Researcher: The target is an RNA polymerase sigma factor of the sigma-70 family from Paenibacillus, possibly just one domain: MQGIDLIPWLQKLREGDEEAFRYVYDATVQDVYRIVALLIPRGQDIEDIMNEVYIQLWTSIANYDPERPFRYWLHGIVVRQVQDWKRKMWRKFRLFERHTLLEVKEEAPGTDRYALMNETGEEMRKILQRLSYKLRIVIVLRYYHEYSIAEIAQLLNLPEGTVKSRHHLALKELRKYSLFLSEDKGGDCFVH

The starting binder is a nanobody: ELQLVESGGGLVQAGGSLTVSCAASGRTSDIKAMGWSRQAPGKERELVAGIILLGFTKYADTVKGRFTISRDNAKNTLYLQMNSLKPEDTAMYYCAASTRPAPNWEFDYWGQGTQVTVSG

Here is the predicted structure of the unmutated complex.
Amino acid sequence: MQGIDLIPWLQKLREGDEEAFRYVYDATVQDVYRIVALLIPRGQDIEDIMNEVYIQLWTSIANYDPERPFRYWLHGIVVRQVQDWKRKMWRKFRLFERHTLLEVKEEAPGTDRYALMNETGEEMRKILQRLSYKLRIVIVLRYYHEYSIAEIAQLLNLPEGTVKSRHHLALKELRKYSLFLSEDKGGDCFVH
Amino acid sequence: ELQLVESGGGLVQAGGSLTVSCAASGRTSDIKAMGWSRQAPGKERELVAGIILLGFTKYADTVKGRFTISRDNAKNTLYLQMNSLKPEDTAMYYCAASTRPAPNWEFDYWGQGTQVTVSG
């Protein structure tokens, strides 16, 4: 995705060009899926979020500022859709007083049309699932997508201090589970 | 000019299934988005399901898991498969389309509607 000149395709996409939409989808779908799959239990909700991301891409491309990385703008859409999903889940929890709402049983890998994670990606996914959502999204954005604390704060609409605190707490929690939790292990703990 | 004609409405028992269809004619190659909206007596029209290029779909929360939207581009026909129907699904169902990306599912072209009535 990054390092490919998408500008001509993005211009055509604004004009409603189907080939451009297909090209941008093909260039981005794995990256988008990786964010969603690390944050959301497998199943219909992932598919719904993926659909909504590309609907929003289609309808909102006119708002993209070409002086900014397209990946960052697209990940802003992804984050908003995941946050909308979280708000819906939280409202269901409050309405029905269910304590196990977030323990939805996942489908096996390869049952959704986007699943192309290797074994290392599946192991990392399981480790990250032990974190609360608030901590997990910071780790995913920080280490999987290499965003700065300031960029994460903007994407999540949070104060930088909050992001710093959650980053620290997430690393502390991850250290409980293996060498993957050590900052000294670096990128070997996260797939890039 | 783009024209939309719905069919397949009718009376069905609660728990039953029904498929409604929408035949598009005219400027069908210009369609960028299509959808189904419904209006029950005394209520505002609401989006039921939408579909854009490459088959990306959206559903109202009240119909998720029960309704499926699909489009046959060769026949220029939009479908809504409705399963596990409930009395509250009773409404006039409208096919809609846009020749633009349809932000917020704002459609430019509308059919005359087909009545779906769910009893029991």
């Amino acid at each position: 995705m990054q390092g490919i000149d998408l500008i001509p395709w993005l211009q055509k996409l604004r004009e409603g060009d189907e080939e451009a939409f297909r090209y941008v989808y093909d260039a981005t779908v794995q990256d988008v899926y990786r964010i969603v799959a690390l944050l959301i239990p497998r199943g219909q909700d992932i598919e719904d979020i993926m659909n909504e991301v590309y609907i929003q891409l289609w309808t909102s491309i006119a708002n993209y500022d070409p002086e900014r990385p397209f990946r960052y703008w697209l990940h802003g859409i992804v984050v908003r859709q995941v946050q909308d999903w979280k708000r819906k889940m939280w409202r269901k929890f409050r309405l029905f007083e269910r304590h196990t709402l977030l323990e939805v049983k996942e489908e096996a890998p390869g049952t959704d049309r986007y699943a192309l994670m290797n074994e290392t990606g599946e192991e990392m996914r399981k480790i990250l699932q032990r974190l609360s959502y608030k901590l997990r999204i910071v780790i995913v954005l920080r280490y999987y997508h290499e965003y700065s604390i300031a960029e994460i704060a903007q994407l999540l609409n949070l104060p930088e201090g909050t992001v710093k605190s959650r980053h620290h707490l997430a690393l502390k929690e991850l250290r409980k589970y293996s060498l993957f939790l050590s900052e000294d292990k670096g990128g070997d703990c996260f797939v890039h | 000019e783009l024209q939309l004609v719905e069919s397949g409405g009718g009376l069905v028992q609660a728990g039953g299934s029904l498929t409604v269809s929408c035949a598009a004619s005219g400027r069908t190659s210009d369609i960028k988005a299509m959808g189904w909206s419904r209006q029950a007596p005394g209520k505002e029209r609401e989006l039921v399901a939408g579909i854009i290029l490459l088959g990306f779909t959206k559903y109202a929360d009240t119909v998720k898991g029960r309704f499926t939207i699909s489009r046959d581009n060769a026949k220029n026909t939009l479908y809504l498969q409705m399963n596990s129907l409930k009395p509250e699904d009773t409404a006039m169902y409208y096919c809609a389309a846009s020749t633009r990306p349809a932000p917020n599912w704002e459609f430019d072209y509308w059919g005359q509607g087909t009545q779906v009535t769910v009893s029991g």

Where do they meet?

Modeller: At a mostly helical site. With each chain numbered sequentially, the binder's CDR2 residues I52, L53, L54 and F56 cover a hydrophobic patch around target F21, I55 and W58, flanked by CDR1 and CDR3. Binder K58, D61 and K64 form salt bridges with target E52, K88 and D48, respectively. All structures and binding changes here are computed predictions, not observations.

Researcher: The starting design is our reference until something beats it. Its L53 rests on target E18, F21 and W58, and its F56 on target F21, Y25, N51, Y54 and I55; T57 and A102 make only glancing contact. Would L53I+F56W+T57L+A102N tighten or loosen the grip?

Modeller: Loosen it greatly, by prediction. No reliable binding pose emerges. Reshaping two central side chains may spoil the fit, but no single swap can be blamed.

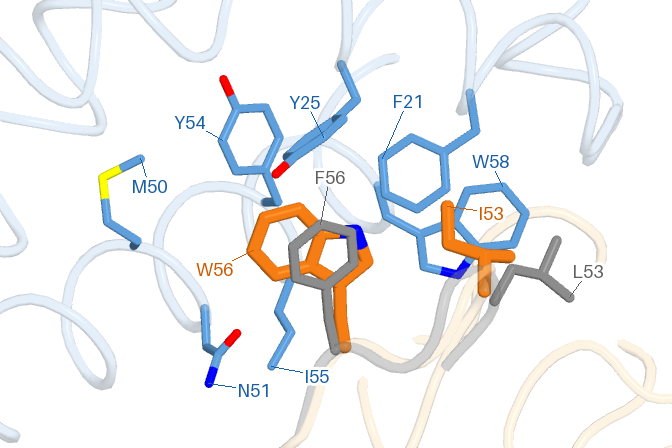
F56W and L53I overlaid on the reference pose, with old side chains gray, new ones orange, and target F21, Y25, M50, N51, Y54, I55 and W58 blue. Here and below, any dashes link polar atoms that lie close in one sampled model; the text goes by what most predictions agree on, which may be fewer bonds.

Researcher: In CDR3, N104 has no lasting target contact. How does N104G look for binding?

Modeller: Promising: predicted binding improves, and this becomes the reference. G104 grazes target T59. Binder T57 gains a backbone hydrogen bond to target N51, while P101 loses its own to target W58, and binder K64 no longer sits near the like-charged target K88. Glycine's flexibility may let the binder settle more comfortably.

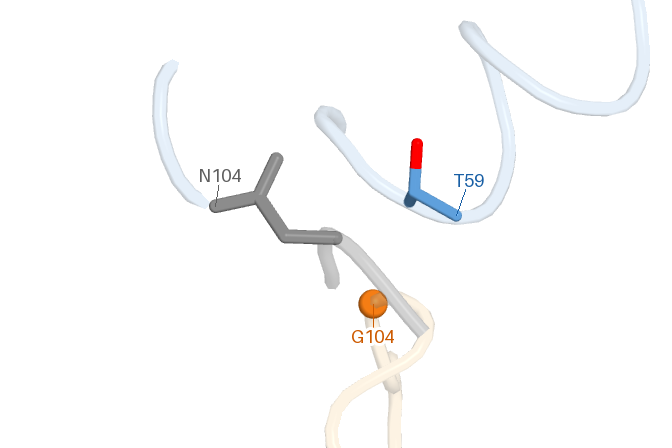
N104G beside target T59, with the old binder overlaid on the new pose.

Researcher: Binder L53 lies against target E18, F21 and W58, while A102 skims target R14, W58, T59 and I61. Is L53G+A102P a stronger binder than the reference, or a weaker one?

Modeller: A much weaker one, as modelled, with no dependable pose. Stripping away leucine's packing while stiffening CDR3 could explain it.

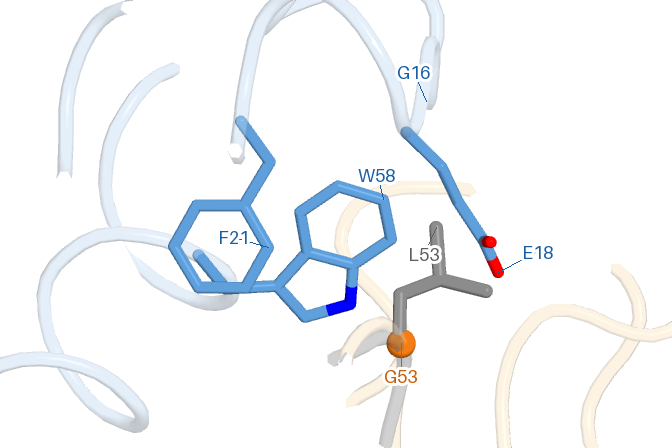
L53G with target G16, E18, F21 and W58.

Researcher: CDR2's I52 contacts target F21, I55 and W58. True or false: I52G would cost some binding.

Modeller: True, and the predicted loss is large. The binder cannot be placed confidently. Having no side chain at all here may leave CDR2 too floppy.

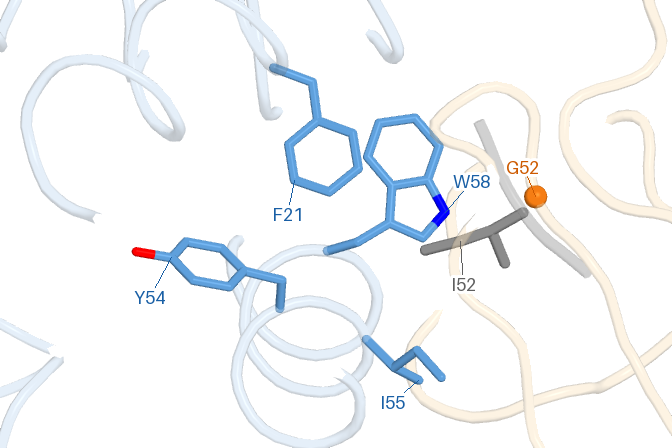
I52G overlaid on the reference pose, with target F21, Y54, I55 and W58.

Researcher: Binder I52 and F56 cover the hydrophobic patch, T57 bonds to target N51, and K58 pairs with target E52. Would I52M+F56V+T57H+K58R tighten or loosen the grip?

Modeller: Loosen it sharply, the prediction says, leaving no convincing pose. Arginine keeps the charge, so the lost aromatic ring is a likelier suspect, though this trial cannot separate the swaps.

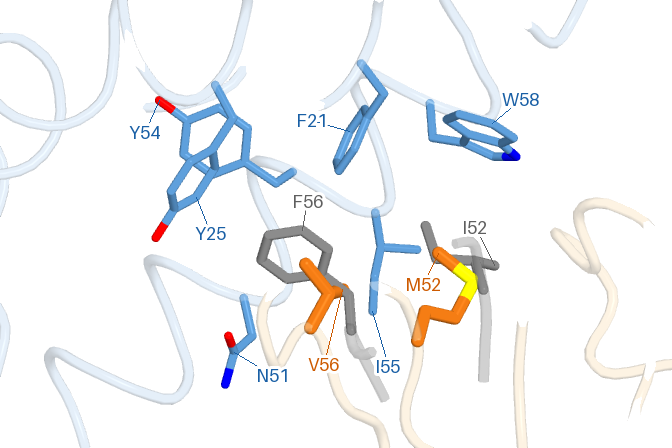
F56V and I52M with target F21, Y25, N51, Y54, I55 and W58.

Researcher: CDR3's A102 lightly touches target R14, W58, T59 and I61. How does A102V look?

Modeller: Poor; computed binding deteriorates. Valine brushes only target T59, and binder T57 loses its bond to target N51. The branched side chain may nudge the binder out of position.

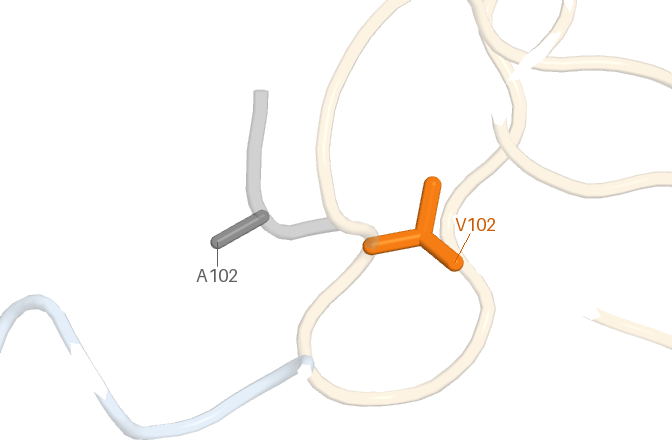
A102V, with the old binder overlaid on the new pose and no target residue near enough to draw.

Researcher: In CDR1, K32 hydrogen-bonds to the backbone of target G16. Does K32Y make a stronger binder or a weaker one?

Modeller: A far weaker one, by prediction. With no trustworthy pose, I can only infer that the ring fits badly among its present neighbours.

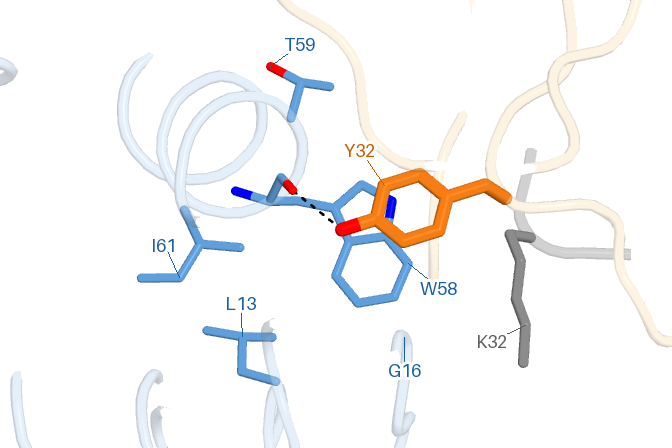
K32Y with target L13, G16, W58, T59 and I61.

Researcher: CDR1's S29 and CDR3's E106 lack steady contacts, while A102 and G104 both graze target T59. True or false: S29F+A102V+G104S+E106Q would cost binding.

Modeller: True; a heavy loss is expected, and no clear pose remains. A102V already hurt alone, and serine may restrict a bend that glycine allows, but their shares are unknown.

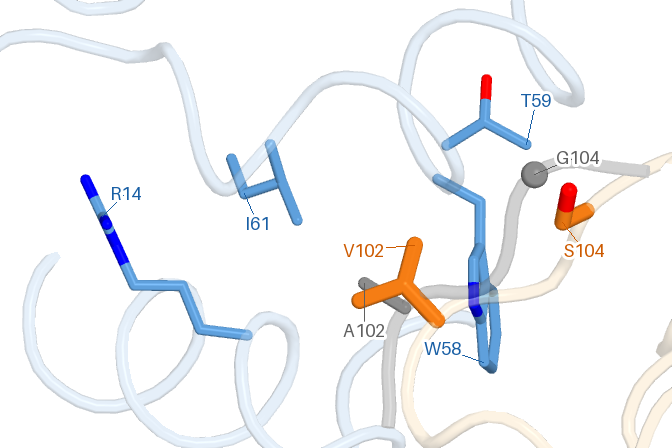
A102V and G104S with target R14, W58, T59 and I61.

Researcher: Binder K32 bonds to target G16, neighbouring A33 has no steady contact, L53 covers target E18, F21 and W58, and A102 skims the surface. Would K32Y+A33V+L53P+A102V tighten or loosen the grip?

Modeller: Tighten it, as modelled, making this the reference. Y32 lies against target G16 and W58 and forms backbone-mediated hydrogen bonds with that tryptophan. P53 retains target E18 and W58, and both valines graze target T59, with V33 also reaching W58. Two swaps that hurt alone thus belong to a better combination, perhaps because P53 or V33 makes room for tyrosine.

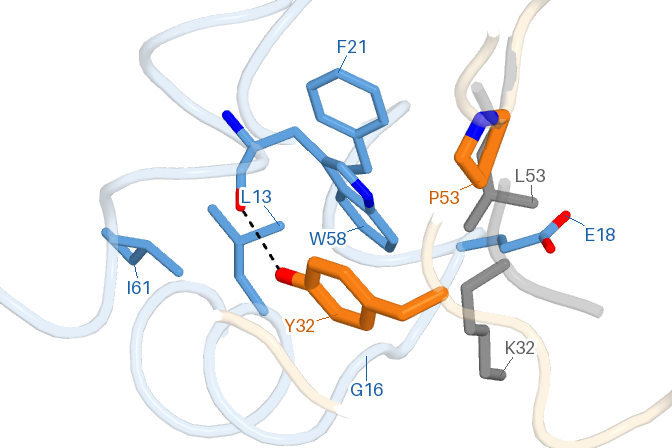
K32Y and L53P with target L13, G16, E18, F21, W58 and I61.

Researcher: Binder I52 and F56 still cover the patch, T57 bonds to target N51, and CDR3's P103 brushes target T59, S60 and N63. How does I52P+F56W+T57V+P103L look?

Modeller: Very poor; predicted binding falls steeply, without a reliable pose. Adjacent prolines might distort CDR2, or tryptophan might be too bulky.

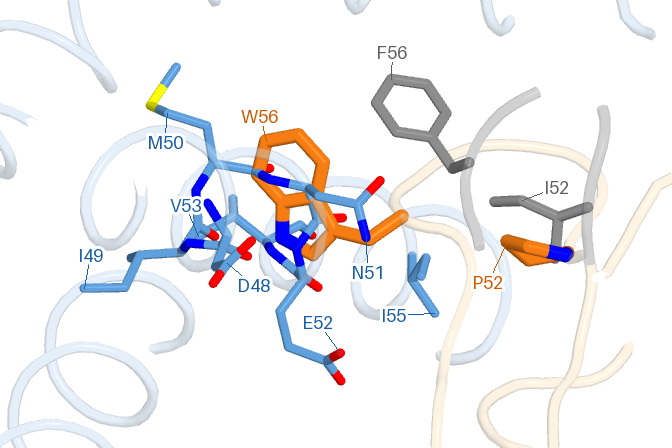
F56W and I52P overlaid on the reference pose, with target D48, I49, M50, N51, E52, V53 and I55.

Researcher: Binder F56 nestles among target F21, Y25, N51, Y54 and I55, and K58 pairs with target E52. Is F56Q+K58Y stronger or weaker than the reference?

Modeller: Much weaker in the prediction. Q56 loses target F21 and Y25, and Y58 trades the salt bridge for contact with target I55. Binder Y32 also loses a backbone hydrogen bond to target W58, and K64 its bridge to target D48. Aromatic packing and charge pairing probably both matter.

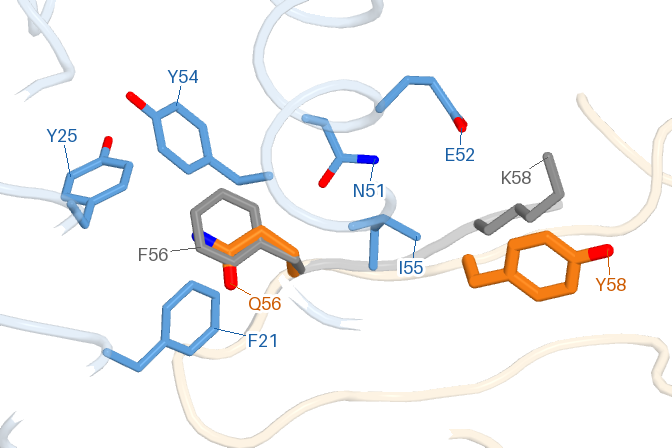
F56Q and K58Y with target F21, Y25, N51, E52, Y54 and I55.

Researcher: Binder Y32 and P53 both press on target W58, while V33 and V102 graze target T59. True or false: Y32K+V33L+P53G+V102P would cost binding.

Modeller: True, computed binding drops. The pose shifts: K32 contacts only target G16, L33 has no steady partner, and G53 just skims target E18 and F21. Binder P101 and P102 gain target E15 and A62, respectively, apparently too little to replace the hold on target W58.

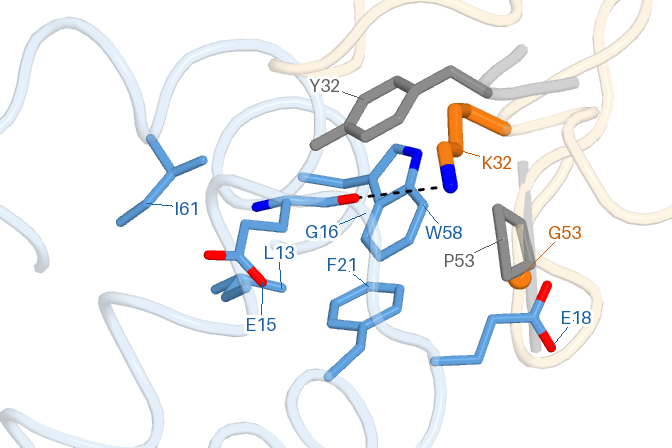
Y32K and P53G with target L13, E15, G16, E18, F21, W58 and I61.

Researcher: Binder I52 meets target F21, I55 and W58, and CDR3's W105 leans on that same I55. Would I52A+W105F tighten or loosen the grip?

Modeller: Tighten it, by prediction, so this becomes the reference. A52 only brushes target I55 and W58, while F105 keeps target I55. Binder P53 now packs against target F21, K58 against target E52, and G104 gains a backbone hydrogen bond to target T59. Smaller side chains may allow a closer approach, though neither swap is isolated.

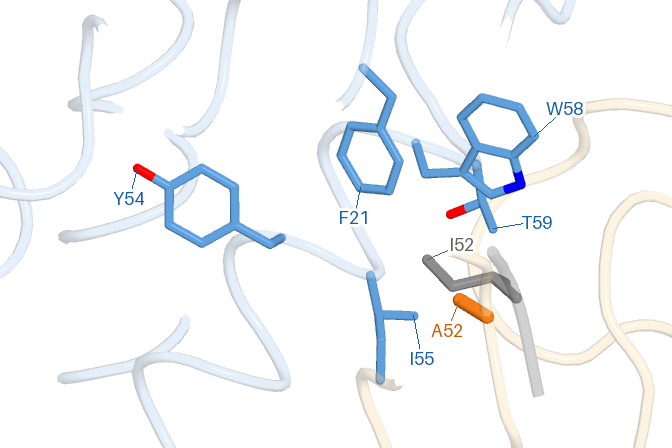
I52A with target F21, Y54, I55, W58 and T59.

Researcher: CDR2's L54 rests on target F21 and R22. How does L54I look?

Modeller: Very poor; modelled binding deteriorates greatly. Isoleucine keeps both partners and adds target Y25, so the contacts don't explain the loss. Branching nearer the backbone might strain the loop.

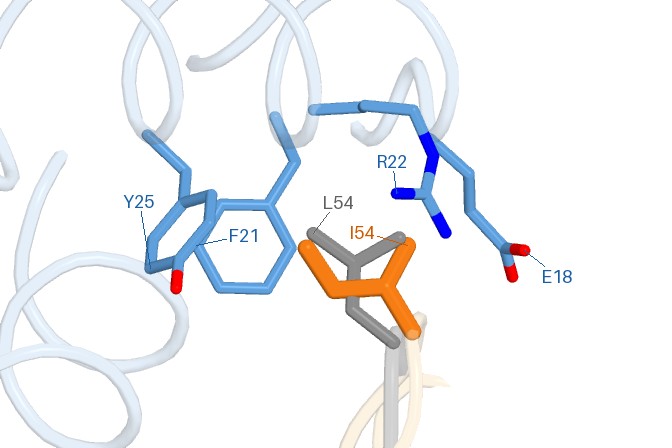
L54I with target E18, F21, R22 and Y25.

Researcher: Binder L54 and F56 share target F21, P103 skims target Q56, T59, S60 and N63, and F105 contacts target I55. Is L54T+F56L+P103Q+F105M stronger or weaker?

Modeller: Far weaker, as computed, with no credible pose. Giving up both rings and making position 54 polar plausibly erodes the hydrophobic fit.

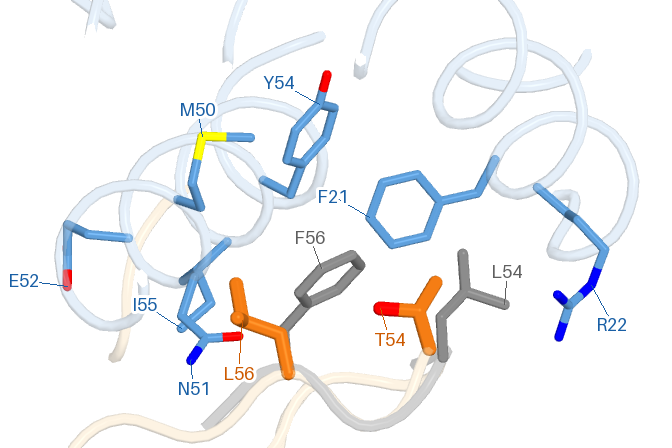
F56L and L54T overlaid on the reference pose, with target F21, R22, M50, N51, E52, Y54 and I55.

Researcher: Which design comes out best overall?

Modeller: The one carrying K32Y+A33V+I52A+L53P+A102V+N104G+W105F, which has a confidently modelled interface and is predicted to bind far better than the start: ELQLVESGGGLVQAGGSLTVSCAASGRTSDIYVMGWSRQAPGKERELVAGIAPLGFTKYADTVKGRFTISRDNAKNTLYLQMNSLKPEDTAMYYCAASTRPVPGFEFDYWGQGTQVTVSG

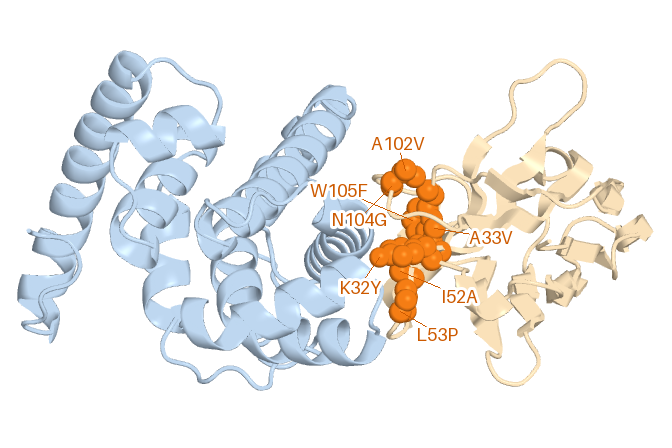
The final complex, with the target pale blue, the binder pale orange and side chains that differ from the start as orange spheres.

Researcher: What does this target want from a binder?

Modeller: The predictions favor close hydrophobic coverage of target F21, I55 and W58, supplied by binder P53, L54 and the rings of F56 and F105. Tyrosine at 32 adds packing and hydrogen bonds, but is favored only in the combination with V33, P53 and V102. Small residues suit two binder positions: glycine at 104, and alanine at 52 alongside F105. Around the patch, the best design keeps positive K58 and K64 and negative D61 facing opposite target charges.

The predictions argue against glycine at binder position 52, isoleucine at 54, and K32Y or A102V alone. Every variant that replaces F56 or puts glycine at 53 also fares worse, though always with other swaps present.